# Variants of a minibinder against an SCP2 domain-containing protein

The target is an SCP2 domain-containing protein from Pseudomonadota.

Target sequence: MADLSVITERVTKAVGENSGLDAVVKFDFEPEGVIHIDGMSIPNRVSNEDLPSDITIKIKLENFEKILNQDLGPKMALATGRMRLRGDIRIATRLDKVFGLAPSM

Starting binder sequence: SELERLLKEAIAMFQLMKKNGPQPEASKRLLRRVLKFFKRIAKKEGDKEAVKAVEEFIKKYKKPEAVVTLSEMEIIVVVLYYYWLDSQ

Predicted structure:
């Protein structure tokens, strides 16, 4: 069962002090709320405040958890509409930094 | 490769739609080819939900009234490009 506070803690650990996102990213899980990542400031800040962002990713919390668990690929989630993007979609190529994936592997 | 071919075609279609507006039949034909490629990936990954979702999208874009928007084509380019980067 997906829990926003637990998932927020996982994201916070993956982001660290400087994720390299170089953008403000918001995940909108509705109805559970949001995870907002200020990847422009050092240290980066993760919160559940519904603040403005450069990109907003609409995705169900349970599907977001599947991505973190590597049970759902982010590319396939996007391809199938389980993840939808609004804003500067070029930032999507950097989302592995949030998901804790090893992009150089 | 199929991925490289689809990516080149998707970029060209995106630019054409951006310049000339919607391309009702050509964009749908391209999108269905891309969706069939995604379906093969989803099958290889064992993602049954993705297979069903892609099949529904293929069915949707066979309908005469279906329209591929510029932003939908842009997402297709992004996804194909991301797959291409991972393949390098």
């Amino acid at each position: 069962m997906a829990d926003l506070s637990v998932i927020t803690e996982r994201v916070t650990k993956a982001v660290g002090e400087n994720s390299g996102l170089d953008a403000v990213v918001k995940f909108d899980f509705e109805p559970e709320g949001v995870i907002h990542i200020d990847g422009m400031s050092i240290p980066n800040r993760v919160s559940n405040e519904d603040l403005p962002s450069d990109i907003t990713i609409k995705i169900k919390l349970e599907n977001f958890e599947k991505i973190l668990n590597q049970d759902l690929g982010p590319k396939m989630a996007l391809a199938t509409g389980r993840m939808r993007l609004r804003g500067d979609i070029r930032i999507a190529t950097r989302l592995d930094k949030v998901f804790g994936l090893a992009p150089s592997m | 490769s199929e991925l490289e071919r689809l990516l080149k075609e998707a970029i060209a279609m995106f630019q054409l739609m951006k310049k000339n507006g919607p391309q009702p039949e050509a964009s749908k034909r391209l999108l269905r080819r891309v969706l069939k490629f995604f379906k093969r990936i989803a099958k290889k990954e064992g993602d049954k939900e993705a297979v069903k979702a892609v099949e529904e999208f293929i069915k949707k874009y066979k309908k005469p009234e279906a329209v591929v928007t510029l932003s939908e084509m842009e997402i297709i380019v992004v996804v194909l490009y991301y797959y291409w980067l991972d393949s390098q």

All structures here are computed, and the effects on binding are estimates drawn from them that no experiment has tested.

## 1. Tyr82 to Asp

Changing Tyr82 to Asp, in helix 4 of the binder, is predicted to impair binding. The tyrosine lies against target Lys75 and Thr93, whereas the aspartate variant cannot be placed reliably on the target. A carboxylate might seem a good partner for lysine, but it probably cannot make up for the lost nonpolar surface. The starting design remains the template, the best design so far and the basis for the next mutation.

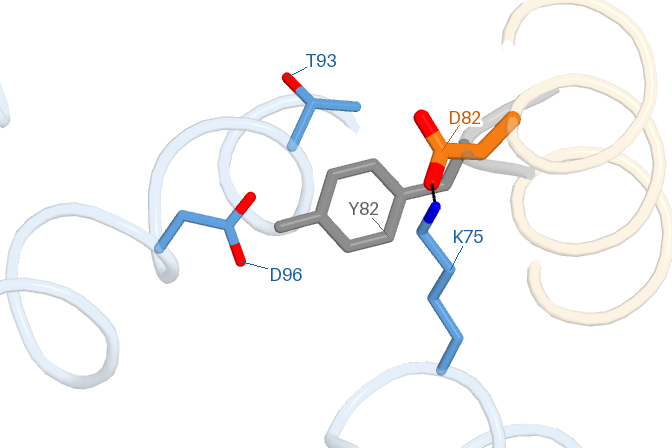
Tyr82 to Asp beside target Lys75, Thr93 and Asp96, with the old side chain in gray, the new one in orange and target residues in blue. Dashes in these pictures mark polar contacts in a single prediction; the text goes by what most predictions agree on, which may be fewer bonds.

## 2. Ala50 to Tyr

The variant with Ala50 to Tyr, in binder helix 3, is expected to be a weaker binder. The alanine methyl rests on target Met76, and with a phenol ring in its place no convincing complex emerges. The likely trouble is a lack of room, and the template keeps its alanine.

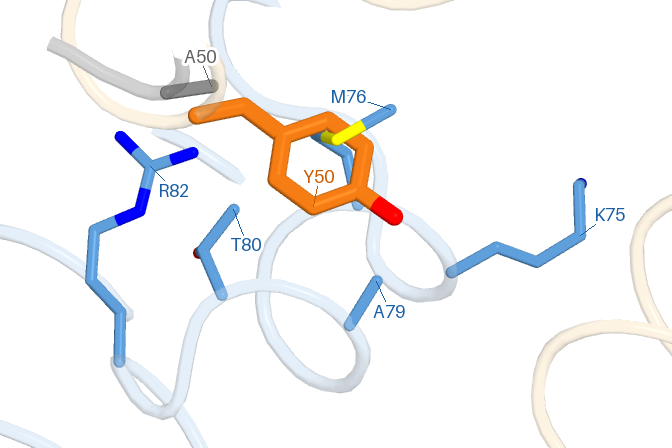
Ala50 to Tyr, with the variant laid onto the template's pose, near target Lys75, Met76, Ala79, Thr80 and Arg82.

## 3. Asp47 to Glu

Asp47 to Glu, in the loop between binder helices 2 and 3, is inferior by the score. The aspartate forms a salt bridge with target Arg82. Glutamate keeps the charge and adds just a methylene, yet the binding mode becomes uncertain. This suggests that the reach of the side chain matters here, and Asp47 stays.

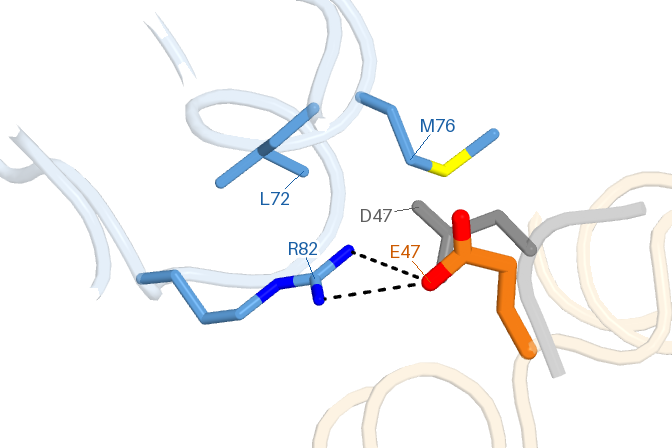
Asp47 to Glu, shown with target Leu72, Met76 and Arg82.

## 4. Tyr83 to Glu

In binder helix 4, Tyr83 to Glu is predicted to be harmful and is dropped. The tyrosine packs against target Lys75, while the variant has no dependable pose to inspect. That lysine already pairs with binder Asp86, so another acid may offer less than a ring that can cover its hydrocarbon stem.

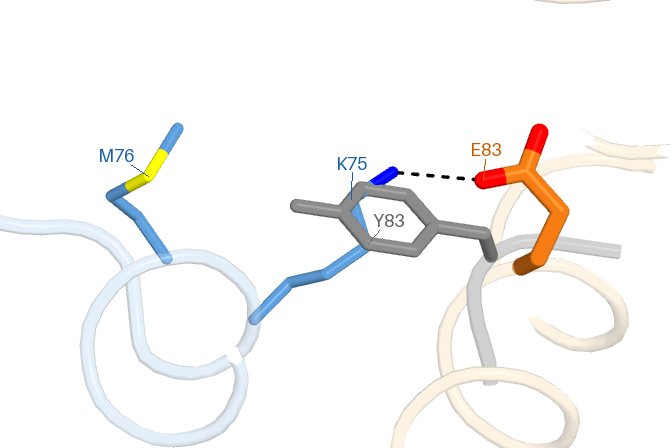
Tyr83 to Glu, next to target Lys75 and Met76.

## 5. Ala50 to Asn

The modelled interface deteriorates with Ala50 to Asn in binder helix 3. Where alanine sits against target Met76, asparagine leaves the binder's placement in doubt. It is much smaller than tyrosine but may still be too large, and its amide would be costly to bury against methionine. The template is unchanged.

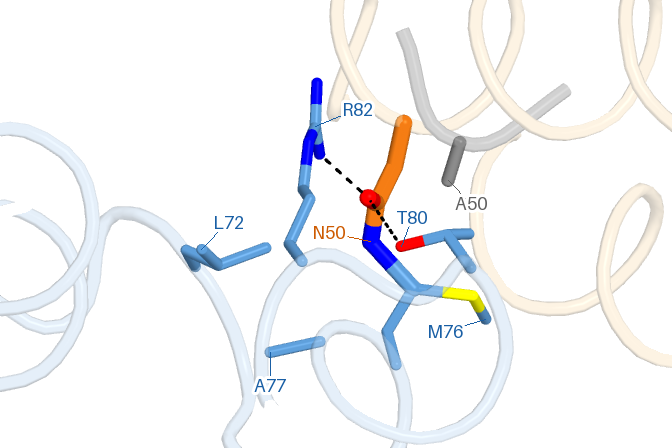
Ala50 to Asn among target Leu72, Met76, Ala77, Thr80 and Arg82.

## 6. Ala50 to Ile

At the same binder position, Ala50 to Ile is predicted to impair binding. Isoleucine should suit target Met76 chemically, but again the model fails to settle on a trustworthy complex. Aromatic, polar and aliphatic replacements all fare worse than alanine, which points to size as the shared problem. Ala50 is retained.

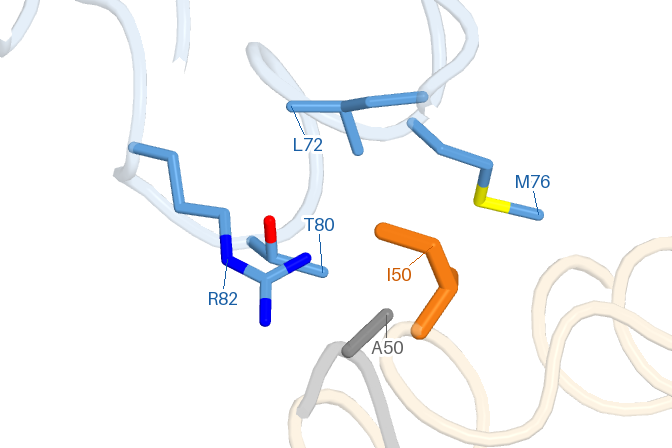
Ala50 to Ile, with target Leu72, Met76, Thr80 and Arg82.

## 7. Tyr82 to Met

Tyr82 to Met, in binder helix 4, is predicted to improve binding greatly. Methionine touches the same target residues as tyrosine, Lys75 and Thr93, and binder Val79 now also reaches Lys75. A slimmer, flexible side chain may let the helix seat better while keeping the nonpolar surface that aspartate lacks, though the contacts alone hardly explain so large a gain. This variant becomes the template.

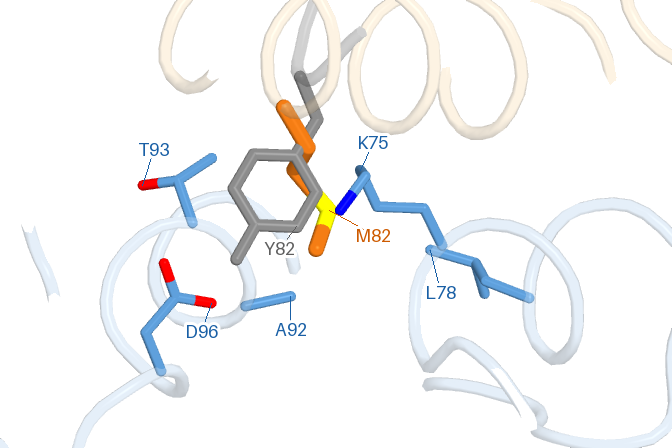
Tyr82 to Met, facing target Lys75, Leu78, Ala92, Thr93 and Asp96.

## 8. Ala53 to Ile

With Ala53 to Ile in binder helix 3, the modelled interface improves. Alanine meets only target Thr80, while isoleucine extends to Arg82 as well. Elsewhere, binder Ile75 loses contact with target Leu85, and binder Val79 with target Lys75, but the added packing apparently outweighs this. Unlike position 50, a turn away, this site seems to have space to fill. Ile53 joins Met82 in the template.

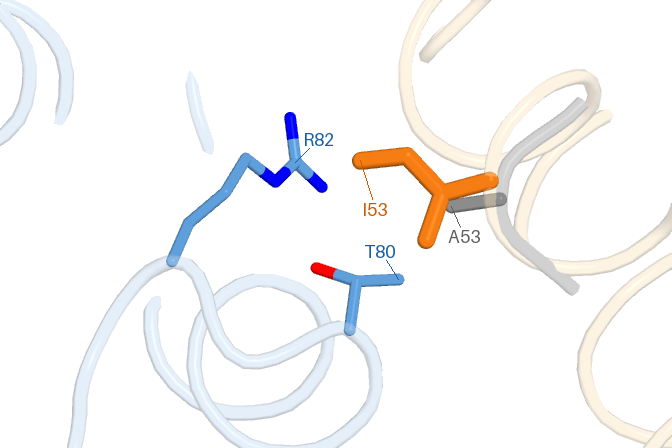
Ala53 to Ile, alongside target Thr80 and Arg82.

## 9. Phe57 to Lys

Phe57 to Lys, further along binder helix 3, leaves predicted binding about the same. The phenyl ring leans on target Thr80, which the lysine only grazes. Since giving up that packing costs so little, it is probably a minor part of the interface. The template keeps Phe57.

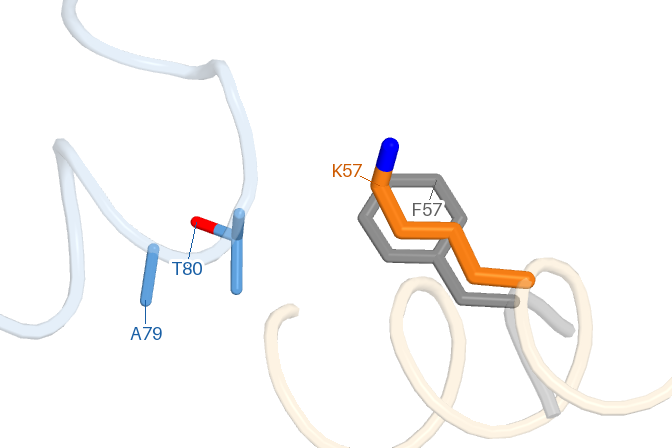
Phe57 to Lys, near target Ala79 and Thr80.

## 10. Val54 to Ile

The mutation Val54 to Ile, also in binder helix 3, is predicted to be harmless but brings no clear gain. Valine scarcely reaches target Thr80, and the extra carbon of isoleucine makes proper contact. Binder Ile53 and Phe57 already lie against this threonine, so there may be little left to bury. The mutation is not carried forward.

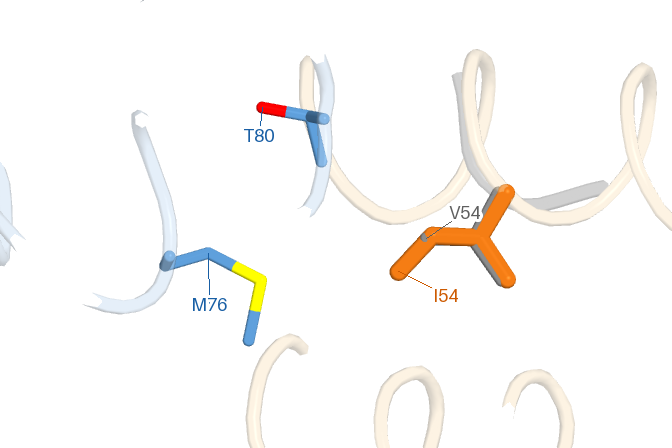
Val54 to Ile, shown with target Met76 and Thr80.

## 11. Phe57 to Tyr

By the score, Phe57 to Tyr in the binder is level with the template. The ring still packs against target Thr80, and the tyrosine adds a hydrogen bond to that residue's backbone. Such a bond may merely replace one to water. With lysine also tolerated, position 57 looks permissive, and phenylalanine stays.

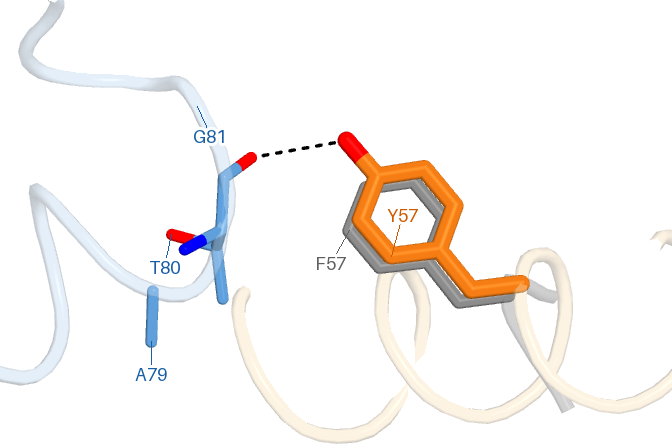
Phe57 to Tyr, beside target Ala79, Thr80 and Gly81.

## 12. Tyr83 to Ile

Tyr83 to Ile, in binder helix 4, is expected to give a much weaker binder. Both side chains contact target Lys75, so a lost partner does not explain the drop. Given the glutamate result too, a plausible reading is that a broad aromatic face supports the lysine in a way neither replacement can. Tyr83 remains in the template.

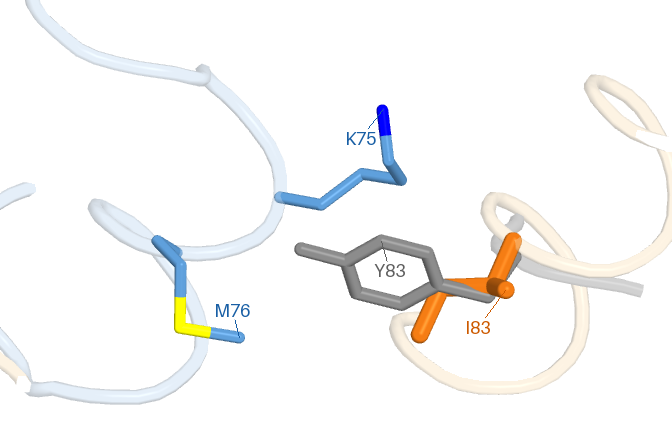
Tyr83 to Ile, with target Lys75 and Met76.

## 13. Asp47 to Gln

The modelled interface deteriorates sharply with Asp47 to Gln in the binder loop. The salt bridge to target Arg82 disappears, and glutamine instead lies against target Leu72 and hydrogen bonds to the backbone of Gly73. Binder Glu49 also loses its bridge to Arg82 and now packs against target Lys66, while binder Lys48 makes a backbone-to-backbone hydrogen bond with target Asp71. Target Met76 gains contact with binder Phe38 and loses it with Ala42.

The binder appears to have shifted, and its new contacts do not compensate. Since glutamate is also unfavorable, the loop probably needs both the charge and the short length of aspartate. The variant is set aside.

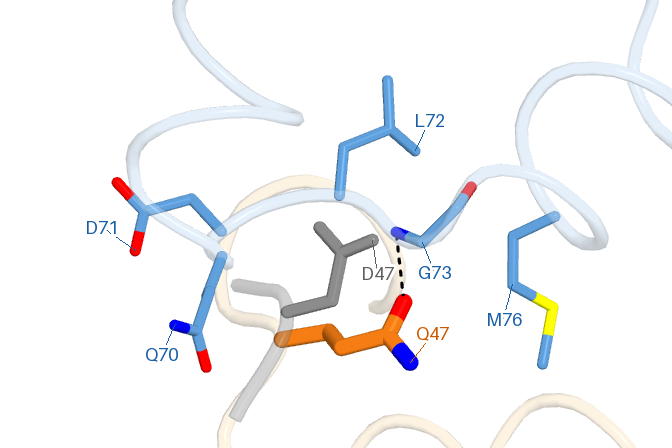
Asp47 to Gln, with the old binder laid onto the new pose, near target Gln70, Asp71, Leu72, Gly73 and Met76.

## 14. Met82 to Leu

Met82 to Leu, in binder helix 4, is predicted to be neutral. In the current template methionine packs only against target Lys75, and leucine touches both Lys75 and Thr93. Their similar standing suggests that the site suits a medium-sized aliphatic side chain, with no special need for sulfur. Met82 is kept.

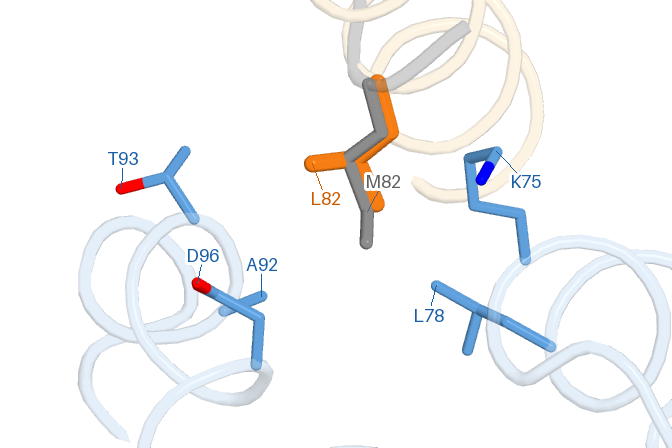
Met82 to Leu, facing target Lys75, Leu78, Ala92, Thr93 and Asp96.

## 15. Glu45 to Asp

Predicted binding hardly changes with Glu45 to Asp in binder helix 2. Glutamate just brushes target Gly73 and Met76, and the shorter aspartate makes no consistent contact with the target. There seems to be little to lose at this peripheral position, and the template stands.

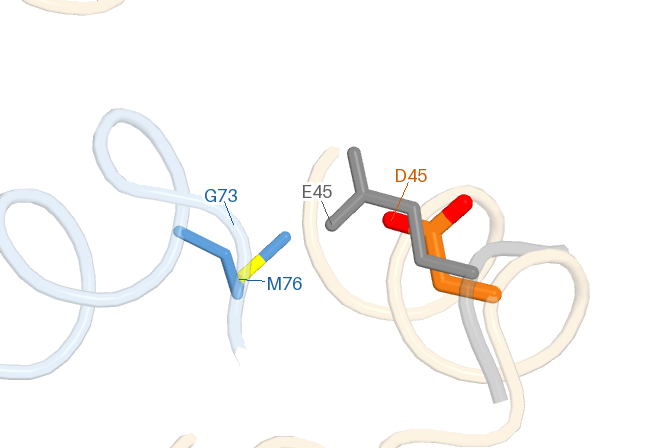
Glu45 to Asp, shown with target Gly73 and Met76.

## 16. Val78 to Leu

The variant with Val78 to Leu, in binder helix 4, is superior by the score. Valine contacts target Ile89, and leucine keeps that contact while also reaching the target's own Leu78. The longer side chain probably fills this hydrophobic patch more completely, and leucine's greater helix propensity may help too. The mutation is kept.

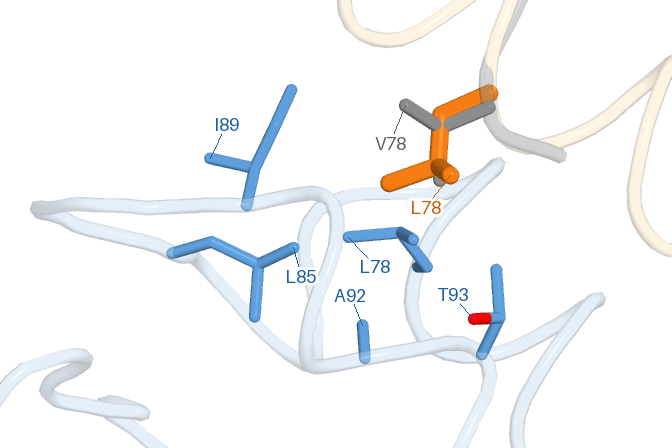
Binder Val78 to Leu, among target Leu78, Leu85, Ile89, Ala92 and Thr93.

## The final design and what the target wants

The best design overall combines Tyr82 to Met, Ala53 to Ile and Val78 to Leu. It is far superior to the starting design by the score, and its interface is predicted with confidence.

Final binder sequence: SELERLLKEAIAMFQLMKKNGPQPEASKRLLRRVLKFFKRIAKKEGDKEAVKIVEEFIKKYKKPEAVVTLSEMEIIVLVLYMYWLDSQ

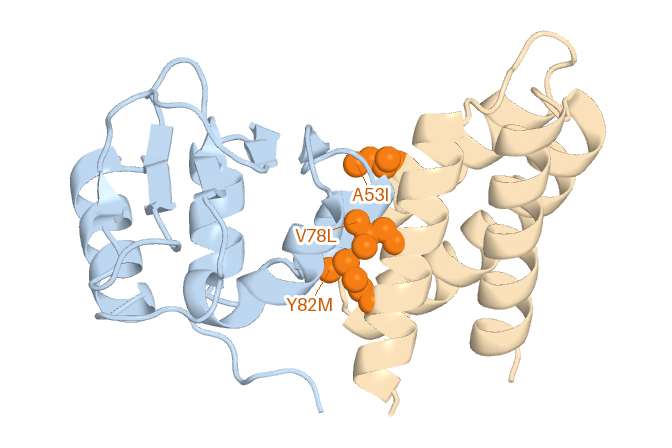
The whole final complex, with the target in pale blue, the binder in pale orange and the side chains that differ from the start as orange spheres.

The predictions favor a binder that covers the target's nonpolar surface with closely fitted side chains and pairs acids with its Lys75 and Arg82. On binder helix 4, Ile75, Leu78 and Val79 gather around target Leu78, with leucine preferred to valine at binder position 78. Binder Glu74 and Tyr81 extend the packing to target Ile89 and Thr93, respectively. Target Lys75 is best served by methionine or leucine at binder position 82 and tyrosine at 83. It also forms a salt bridge with binder Asp86, which hydrogen bonds to target Ser104.

On binder helix 2, Phe38 rests on target Ala79, while Ile41 and Ala42 meet target Met76, although no variant tests these positions. In the following loop and helix 3, the models favor Asp47, which shares target Arg82 with binder Glu49, a small alanine at 50 against target Met76, and the bulkier isoleucine at 53 across target Thr80 and Arg82.

Binder positions 45, 54 and 57 tolerate the mutations tried without predicted benefit, even where a contact is added. What the predictions argue against is enlarging Ala50, lengthening or neutralizing Asp47, giving up the ring at 83, or putting an acid at 82 or 83 simply because a target lysine is nearby.